Antibody Fv variants against a PadR-family protein

The target is the transcription regulator PadR N-terminal domain-containing protein from Bacillales.

Target sequence: MPRNDTIELGELTDSMLYILLALTEARHGYLIMQFVEELTNGRIKIGPASMYTIIKKLVNAQLIDPIDGDGKQKRYVITGQGRALVAEDLKRRQAIVDDARFILDGEGHR

Starting Fv, numbered sequentially along each chain: VH: QVQLVQSGAEVKKPGASVKVSCKAFGYTFTSYDMHWVRQAPGQGLEWVGWIHIRGGVTNYAQKFQGRVTMTRDTSISTAYMELSRLRSDDTAVYYCARAPILTFTLDIWGQGTMVTVSS VL: DIQMTQSPSSVSASVGDRVTIACRASESINKLLNWYQQRPGKAPQLLIYAASNLESGVPSRFSGSGSGTDFTLTINSLQPEDFATYYCQQDFSSRLTFGGGTKLEIK

The predicted pose of the binder on its target:
């Protein structure tokens, strides 16, 4: 029986990506939400229910690991597989930005 | 040039503690993580744990949980590993090694610090 | 934790030989496997990352391959400086593990 569902390139939502980025340092749940909101100046706000649903998906996909916490809450940290997927997803998103610039800045009118 | 320079060899008695330092040169210390790996004489490499340099948060191998403490001082670009309640089977060379934030590849290693634990 | 099993534990070979070293993971690690070389009395050095990518400055006689659970390091035309111990290491999980090492000795 497979242990985990996979998450493929292109399946990372913005919220998943920001949670993975927040977990390049081990954090427990409320610090993840606070970090993402502060990093994005409020553009991204992840509610507690959504955040823990996403964490479950990311653990099951082996993109993050739970580790020992401060006794009441588990901390989480990104895995090497998670880091690799983030790196690939950033390349994918940059290519989209480059394509959009080409079209919108007039370089694609040929 | 990028390098990691570790503190000198230590001889300890069982039950003591040892604190090994690892000073970073030639790169932005807070842009990388630091790992610690040990090697008993004639044996293979064993991962001890890592510290996220910017935030100071650690992750230890299970067998060292409760005996190891990893810290850093970003003002002098130095990482530390302290191992307590030493036993003779803690005799080893202890290496620091850095890793980029987005990988766990150990691309630069310190020269190693021999810790000998004997009665 | 993910176990990494290396084989053989030692190899005797001559300058000019082709040597292949194997590494097996206890579960799939995709291509997230690194190889290190350790010369006697020295710290390990990164040779190969992500299964097949040579680290800068590593001679082209070294190559790596594999995906999933089975990986190999190959040294073509062995040189005197290649007599060392070689370790594989997975970086798929958040806790790193190394293989037991393969000692390459002069015959």
């Amino acid at each position: 029986m497979p242990r985990n569902d996979t998450i493929e390139l292109g399946e990372l939502t913005d919220s998943m990506l920001y949670i993975l980025l927040a977990l390049t340092e081990a954090r427990h749940g409320y610090l993840i939400m606070q970090f993402v909101e502060e990093l994005t100046n409020g553009r991204i706000k992840i509610g507690p229910a959504s955040m823990y649903t996403i964490i479950k998906k990311l653990v099951n996909a082996q993109l993050i690991d739970p580790i020992d916490g401060d006794g009441k809450q588990k901390r989480y940290v990104i895995t090497g597989q998670g880091r690799a997927l983030v790196a690939e997803d950033l390349k994918r998103r940059q290519a989209i930005v480059d394509d959009a610039r080409f079209i919108l800045d007039g370089e694609g009118h040929r | 040039q990028v390098q990691l320079v570790q503190s000198g060899a230590e001889v300890k008695k069982p039950g003591a503690s040892v604190k090994v330092s690892c000073k970073a040169f030639g790169y932005t210390f807070t842009s990388y993580d630091m790992h610690w790996v040990r090697q008993a004489p004639g044996q293979g490499l064993e991962w001890v744990g890592w510290i996220h340099i910017r935030g100071g948060v650690t992750n230890y191998a299970q067998k060292f949980q409760g005996r190891v403490t990893m810290t850093r001082d970003t003002s002098i670009s130095t990482a530390y590993m302290e191992l307590s309640r030493l036993r003779s089977d803690d005799t080893a060379v202890y290496y620091c090694a850095r890793a980029p934030i987005l990988t766990f590849t150990l691309d630069i290693w310190g020269q190693g610090t021999m810790v000998t634990v004997s009665s | 934790d993910i176990q990494m099993t290396q084989s053989p534990s030692s190899v005797s070979a001559s300058v000019g030989d082709r040597v292949t070293i194997a590494c097996r993971a206890s579960e799939s690690i995709n291509k997230l496997l690194n190889w290190y070389q350790q010369r006697p009395g020295k710290a390990p050095q990164l040779l190969i990352y992500a299964a097949s990518n040579l680290e800068s400055g590593v001679p082209s006689r070294f190559s790596g391959s594999g995906s999933g659970t089975d990986f190999t390091l190959t040294i073509n035309s062995l040189q005197p400086e290649d007599f060392a111990t070689y370790y594989c290491q997975q970086d798929f999980s958040s806790r790193l593990t190394f293989g037991g090492g393969t000692k390459l000795e002069i015959k």

All structures and outcomes here are computed predictions, not measurements.

Variant 1. The swap is light-chain p.Phe92Pro, in CDR-L3. Phe92 rests against target Gln62 and Gln81, and its backbone hydrogen-bonds to those of target Gly80 and Gln81. Relative to the starting design, the predicted effect is strongly negative. No reliable binding mode emerges. Proline removes the aromatic ring and constrains the backbone, and either change could disrupt these contacts.

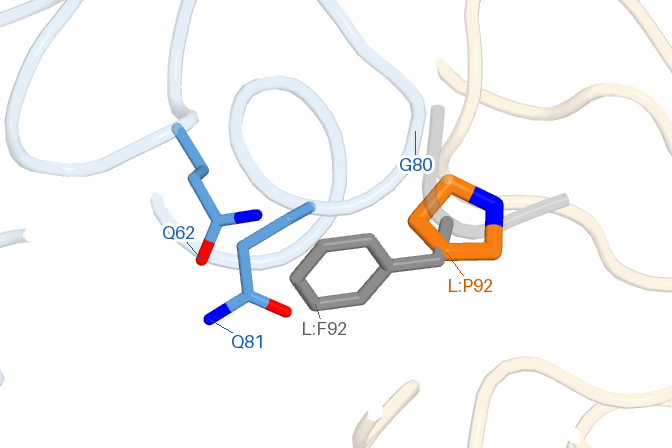
Light-chain p.Phe92Pro overlaid on the earlier pose near target Gln62, Gly80 and Gln81, with the old side chain gray, the new one orange and target residues blue. Dashes in these pictures mark polar contacts in a single prediction; the discussion ignores those that don't recur across predictions.

Variant 2. Heavy-chain p.Gly55Asn + p.Ile101Tyr alters CDR-H2 and CDR-H3. Gly55 grazes target Glu25, while Ile101 lies against target Thr24 and makes a backbone hydrogen bond to target Arg83. Predicted affinity decreases sharply. The complex is too uncertain to assign contacts. Tyrosine may be too bulky beside Thr24, but the swaps cannot be separated.

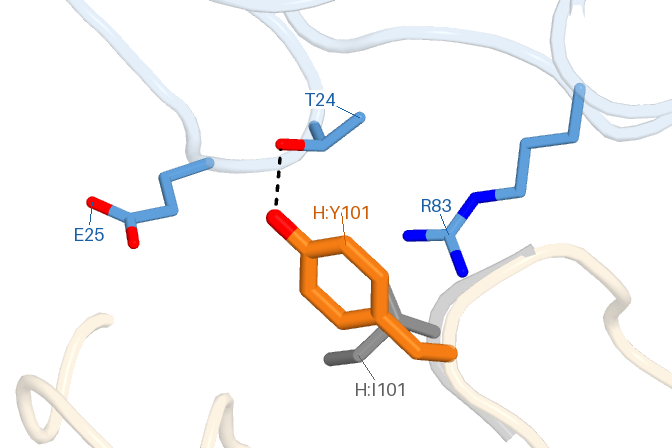
Heavy-chain p.Ile101Tyr with target Thr24, Glu25 and Arg83.

Variant 3. The swaps are heavy-chain p.Gly55Glu + light-chain p.Ser94Thr. Gly55 sits at the edge of target Glu25; Ser94, in CDR-L3, nestles against target Asp65 and hydrogen-bonds to it through backbone and side chain. This variant is expected to be a much weaker binder. Its placement is unresolved. Charge repulsion near Glu25 or crowding by threonine's methyl group could contribute, though neither is isolated.

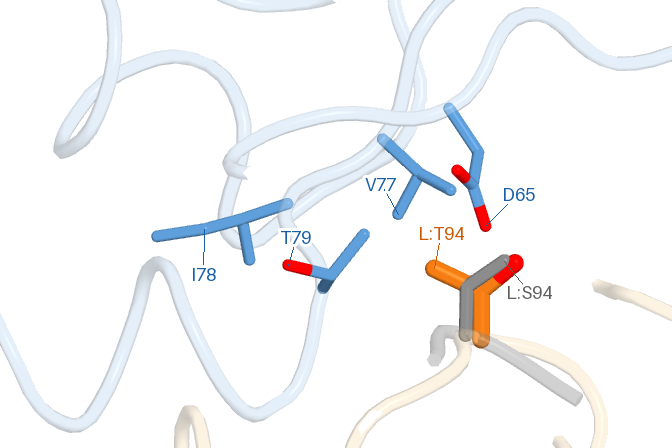
Light-chain p.Ser94Thr overlaid on the earlier pose, with target Asp65, Val77, Ile78 and Thr79.

Variant 4. Heavy-chain p.Val57Tyr + light-chain p.Asn30Gln replaces a CDR-H2 valine touching target Glu25 and Ala26 and a CDR-L1 asparagine hydrogen-bonded to target Gln81. The predicted effect is negative and large. No dependable complex results. Both side chains grow, so either might overfill its site.

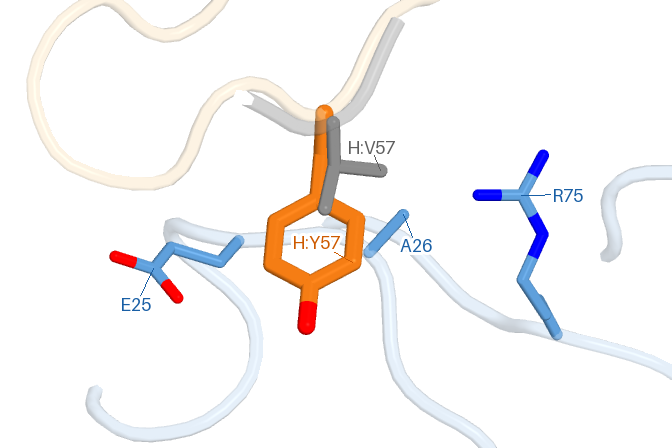
Heavy-chain p.Val57Tyr with target Glu25, Ala26 and Arg75.

Variant 5. Light-chain p.Phe92Leu puts an aliphatic side chain where the ring meets target Gln62 and Gln81. Predicted affinity decreases steeply. The Fv is not placed with any certainty. Because leucine keeps an ordinary backbone and is hydrophobic, the loss suggests that the ring's size or flat face matters.

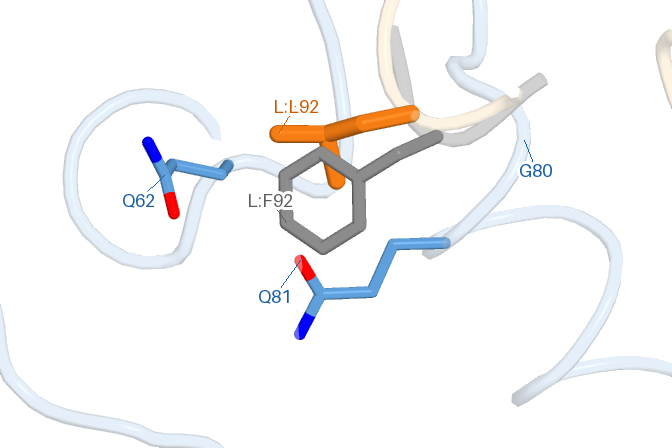
Light-chain p.Phe92Leu with target Gln62, Gly80 and Gln81.

Variant 6. Heavy-chain p.Gly55Arg + light-chain p.Phe92Leu changes the glycine bordering target Glu25 and the ring against target Gln62 and Gln81. A much weaker binder is expected. There are no trustworthy contacts to inspect. Arginine could in principle pair with Glu25, but it evidently does not make up for the leucine.

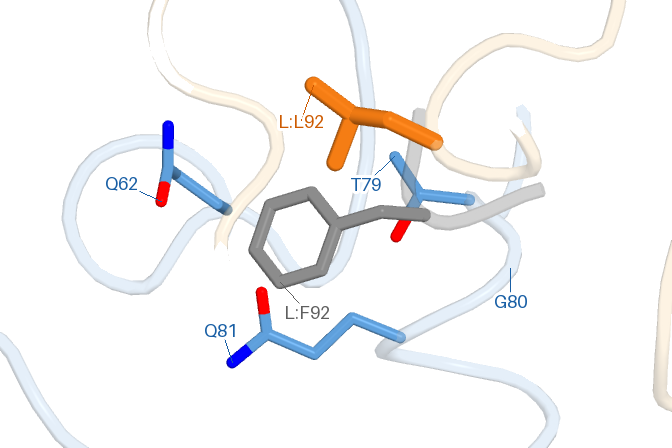
Light-chain p.Phe92Leu with target Gln62, Thr79, Gly80 and Gln81.

Variant 7. The swaps are light-chain p.Leu32Asp + p.Phe92Thr. Leu32, in CDR-L1, covers Gln81 and Ala84 on a target helix, and Phe92 also contacts Gln81. The predicted effect is strongly negative. The binding mode is undetermined. Both swaps strip nonpolar surface from around Gln81, and aspartate would be costly to bury, but their shares of the loss are unknown.

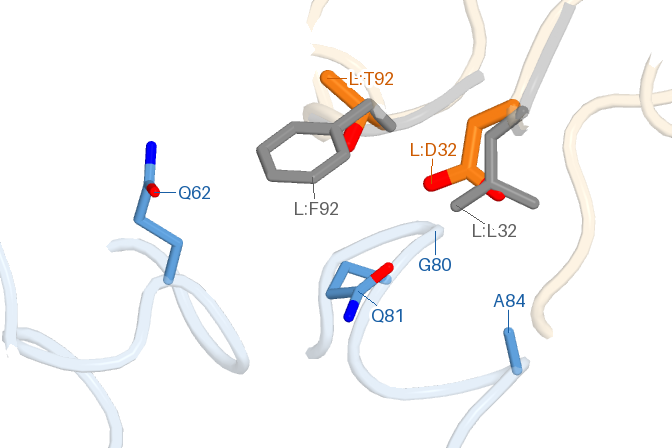
Light-chain p.Leu32Asp + p.Phe92Thr overlaid on the earlier pose, with target Gln62, Gly80, Gln81 and Ala84.

Variant 8. Heavy-chain p.Leu102Tyr changes a CDR-H3 residue that only brushes target Arg83. Predicted affinity decreases greatly. No convincing pose emerges, and leucine's marginal contact does not explain so large a loss. There may be too little room for a ring beside the target helix.

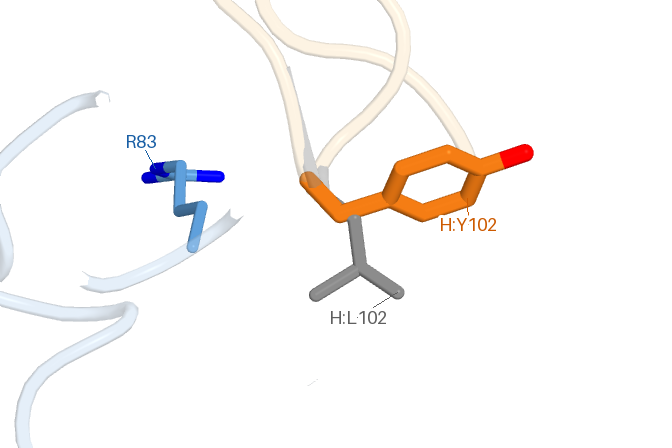
Heavy-chain p.Leu102Tyr with target Arg83.

Variant 9. Heavy-chain p.Gly55Ser + p.Leu102Tyr replaces residues in light contact with target Glu25 and Arg83, respectively. It is expected to be a weaker binder than the running best, still the starting design. The pose is again uncertain. The loss is smaller than with tyrosine alone, for reasons the contacts do not reveal.

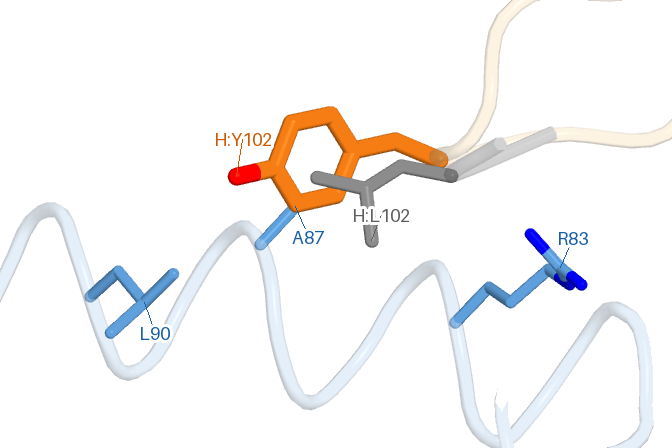
Heavy-chain p.Leu102Tyr with target Arg83, Ala87 and Leu90.

Variant 10. The swaps are heavy-chain p.Thr103Ser + light-chain p.Asp91Ala. Thr103, in CDR-H3, skims target Arg83, and Asp91, in CDR-L3, just reaches target Gly80 and Gln81. Predicted affinity increases, and both swaps enter the running best. The new residues keep the same faint contacts, but heavy-chain Leu102 now rests on target Val86 and light-chain Ser94 on target Thr79. Smaller side chains, or the lost charge, may let the loops settle closer; neither swap can be credited alone.

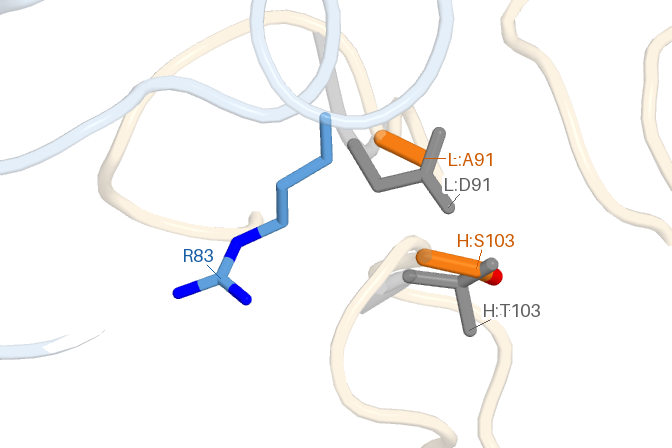
Heavy-chain p.Thr103Ser + light-chain p.Asp91Ala with target Arg83.

Variant 11. Heavy-chain p.Gly55Glu + p.Thr105Ala changes the glycine near target Glu25 and a CDR-H3 threonine with no consistent target contact. Predicted affinity is essentially unchanged, and neither swap is kept. Glu55 lies against Glu25, where added contact may offset repulsion between like charges, and Ala105 remains unengaged. This tolerance hints that light-chain p.Ser94Thr drives the loss in variant 3, although the backgrounds differ.

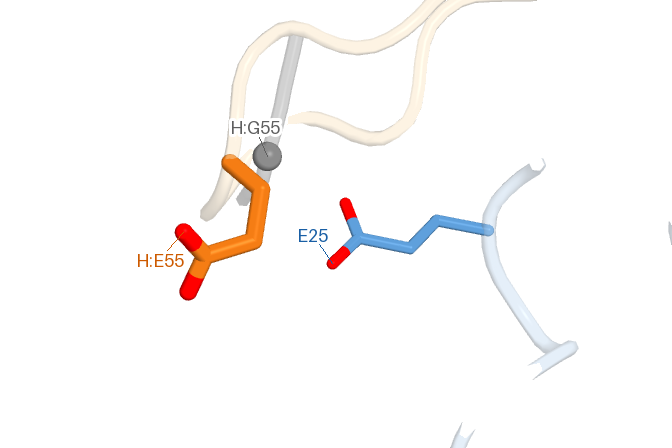
Heavy-chain p.Gly55Glu with target Glu25.

Variant 12. Light-chain p.Phe92Asn substitutes a small amide for the ring against target Gln62 and Gln81. The predicted effect is heavily negative. No credible complex is obtained. Although asparagine can hydrogen-bond to glutamines, this result joins those for proline and leucine in suggesting that the site needs broad aromatic packing.

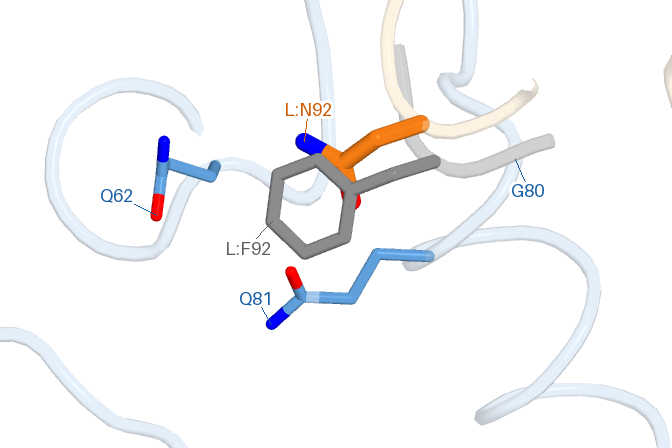
Light-chain p.Phe92Asn with target Gln62, Gly80 and Gln81.

Variant 13. The swap is heavy-chain p.Leu102Glu. In the running best, Leu102 lies across target Arg83, Val86 and Ala87. Predicted affinity decreases. Glu102 retains only the Ala87 contact and forms no salt bridge to Arg83, so this helical patch probably rewards nonpolar coverage more than a complementary charge.

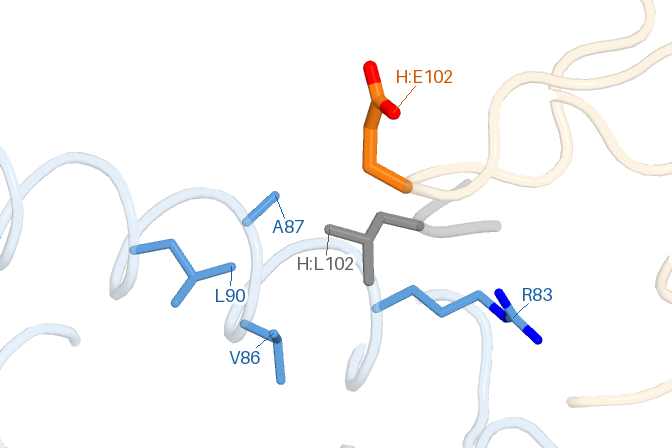
Heavy-chain p.Leu102Glu with target Arg83, Val86, Ala87 and Leu90.

Variant 14. Heavy-chain p.Val57Ser replaces the valine that sits against Glu25 and Ala26 in a target loop. This variant is expected to be a much stronger binder and becomes the running best. Ser57 stays against Ala26 and hydrogen-bonds to its backbone, while the backbone of heavy-chain Thr58 gains a hydrogen bond to target Arg75. A small hydroxyl side chain likely suits the loop's exposed backbone, which valine can cover but cannot satisfy.

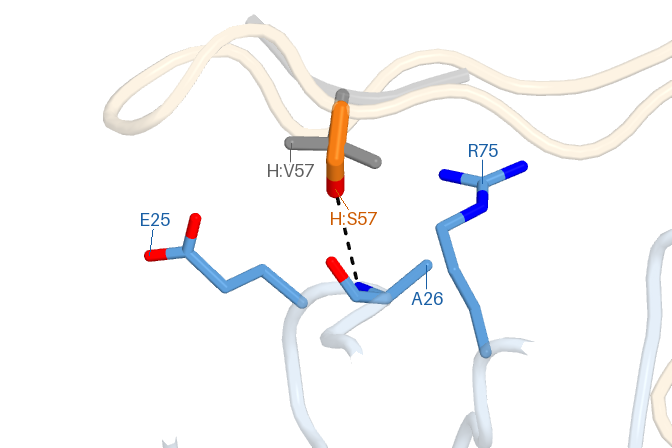
Heavy-chain p.Val57Ser with target Glu25, Ala26 and Arg75.

Variant 15. Heavy-chain p.His52Ala removes a CDR-H2 ring that leans on target Glu25. The predicted effect is positive, and the swap joins the running best. Ala52 scarcely reaches target Thr24 and Glu25, but Glu25 now hydrogen-bonds to the backbones of heavy-chain Gly55 and Ser57 and to the Ser57 side chain. Removing the histidine probably makes room for the glutamate to tuck into CDR-H2.

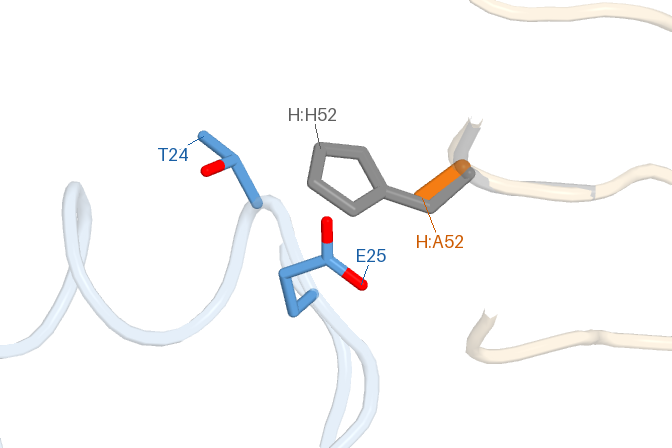
Heavy-chain p.His52Ala with target Thr24 and Glu25.

Variant 16. The swaps are heavy-chain p.Leu102Ile + light-chain p.Ser93Thr. Leu102 covers target Arg83, Val86 and Ala87, and Ser93, in CDR-L3, shares a backbone hydrogen bond with target Gly80. The predicted effect is about neutral, so the running best stands. Ile102 contacts Val86 and Ala87 only, and Thr93 preserves the backbone bond. Heavy-chain Asp33 loses its salt bridge to target Arg83, while light-chain Ser94 regains a backbone hydrogen bond to target Asp65; these changes may roughly cancel.

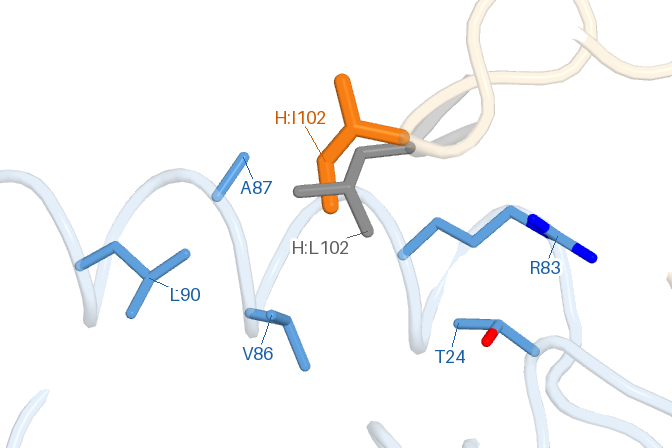
Heavy-chain p.Leu102Ile with target Thr24, Arg83, Val86, Ala87 and Leu90.

Variant 15 ranks highest in the series and is expected to be a much stronger binder than the starting design, with a confidently modelled interface. It carries heavy-chain p.His52Ala + p.Val57Ser + p.Thr103Ser and light-chain p.Asp91Ala.

Final Fv: VH: QVQLVQSGAEVKKPGASVKVSCKAFGYTFTSYDMHWVRQAPGQGLEWVGWIAIRGGSTNYAQKFQGRVTMTRDTSISTAYMELSRLRSDDTAVYYCARAPILSFTLDIWGQGTMVTVSS VL: DIQMTQSPSSVSASVGDRVTIACRASESINKLLNWYQQRPGKAPQLLIYAASNLESGVPSRFSGSGSGTDFTLTINSLQPEDFATYYCQQAFSSRLTFGGGTKLEIK

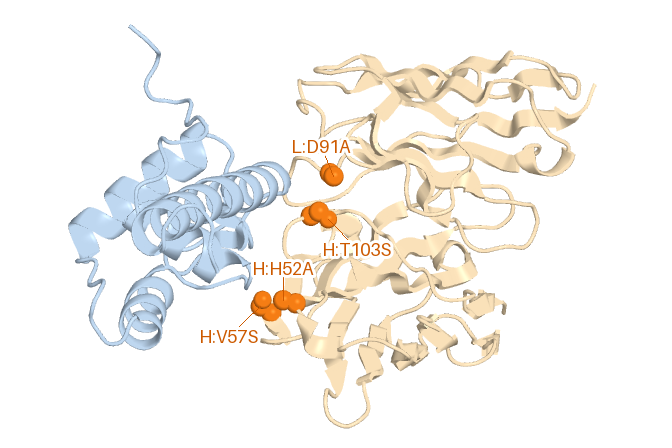
The whole final complex, with the target pale blue, the binder pale orange and side chains that differ from the start as orange spheres.

Around target Gly80 and Gln81, the predictions favor phenylalanine at light-chain position 92, supported by light-chain Asn30, Leu32 and the Ser93 backbone, with light-chain Ser94 bonded to target Asp65. Around target Arg83, the best model uses heavy-chain Asp33 for a salt bridge, the Ile101 backbone for a hydrogen bond, and Leu102 and Phe104 for packing. A branched aliphatic residue suits heavy-chain position 102, and the smaller heavy-chain Ser103 and light-chain Ala91 are favored as a pair.

At target Glu25 and Ala26, the predictions favor space and hydrogen bonding, supplied by heavy-chain Ala52 and Ser57, while heavy-chain Trp50 and Asn59 cover target Val77 and Ile67. They disfavor smaller, nonaromatic residues at light-chain position 92 and tyrosine or glutamate at heavy-chain position 102. Larger residues at heavy-chain positions 57 and 101 or light-chain positions 30 and 94, and aspartate at light-chain position 32, also look risky, though that evidence comes only from paired swaps.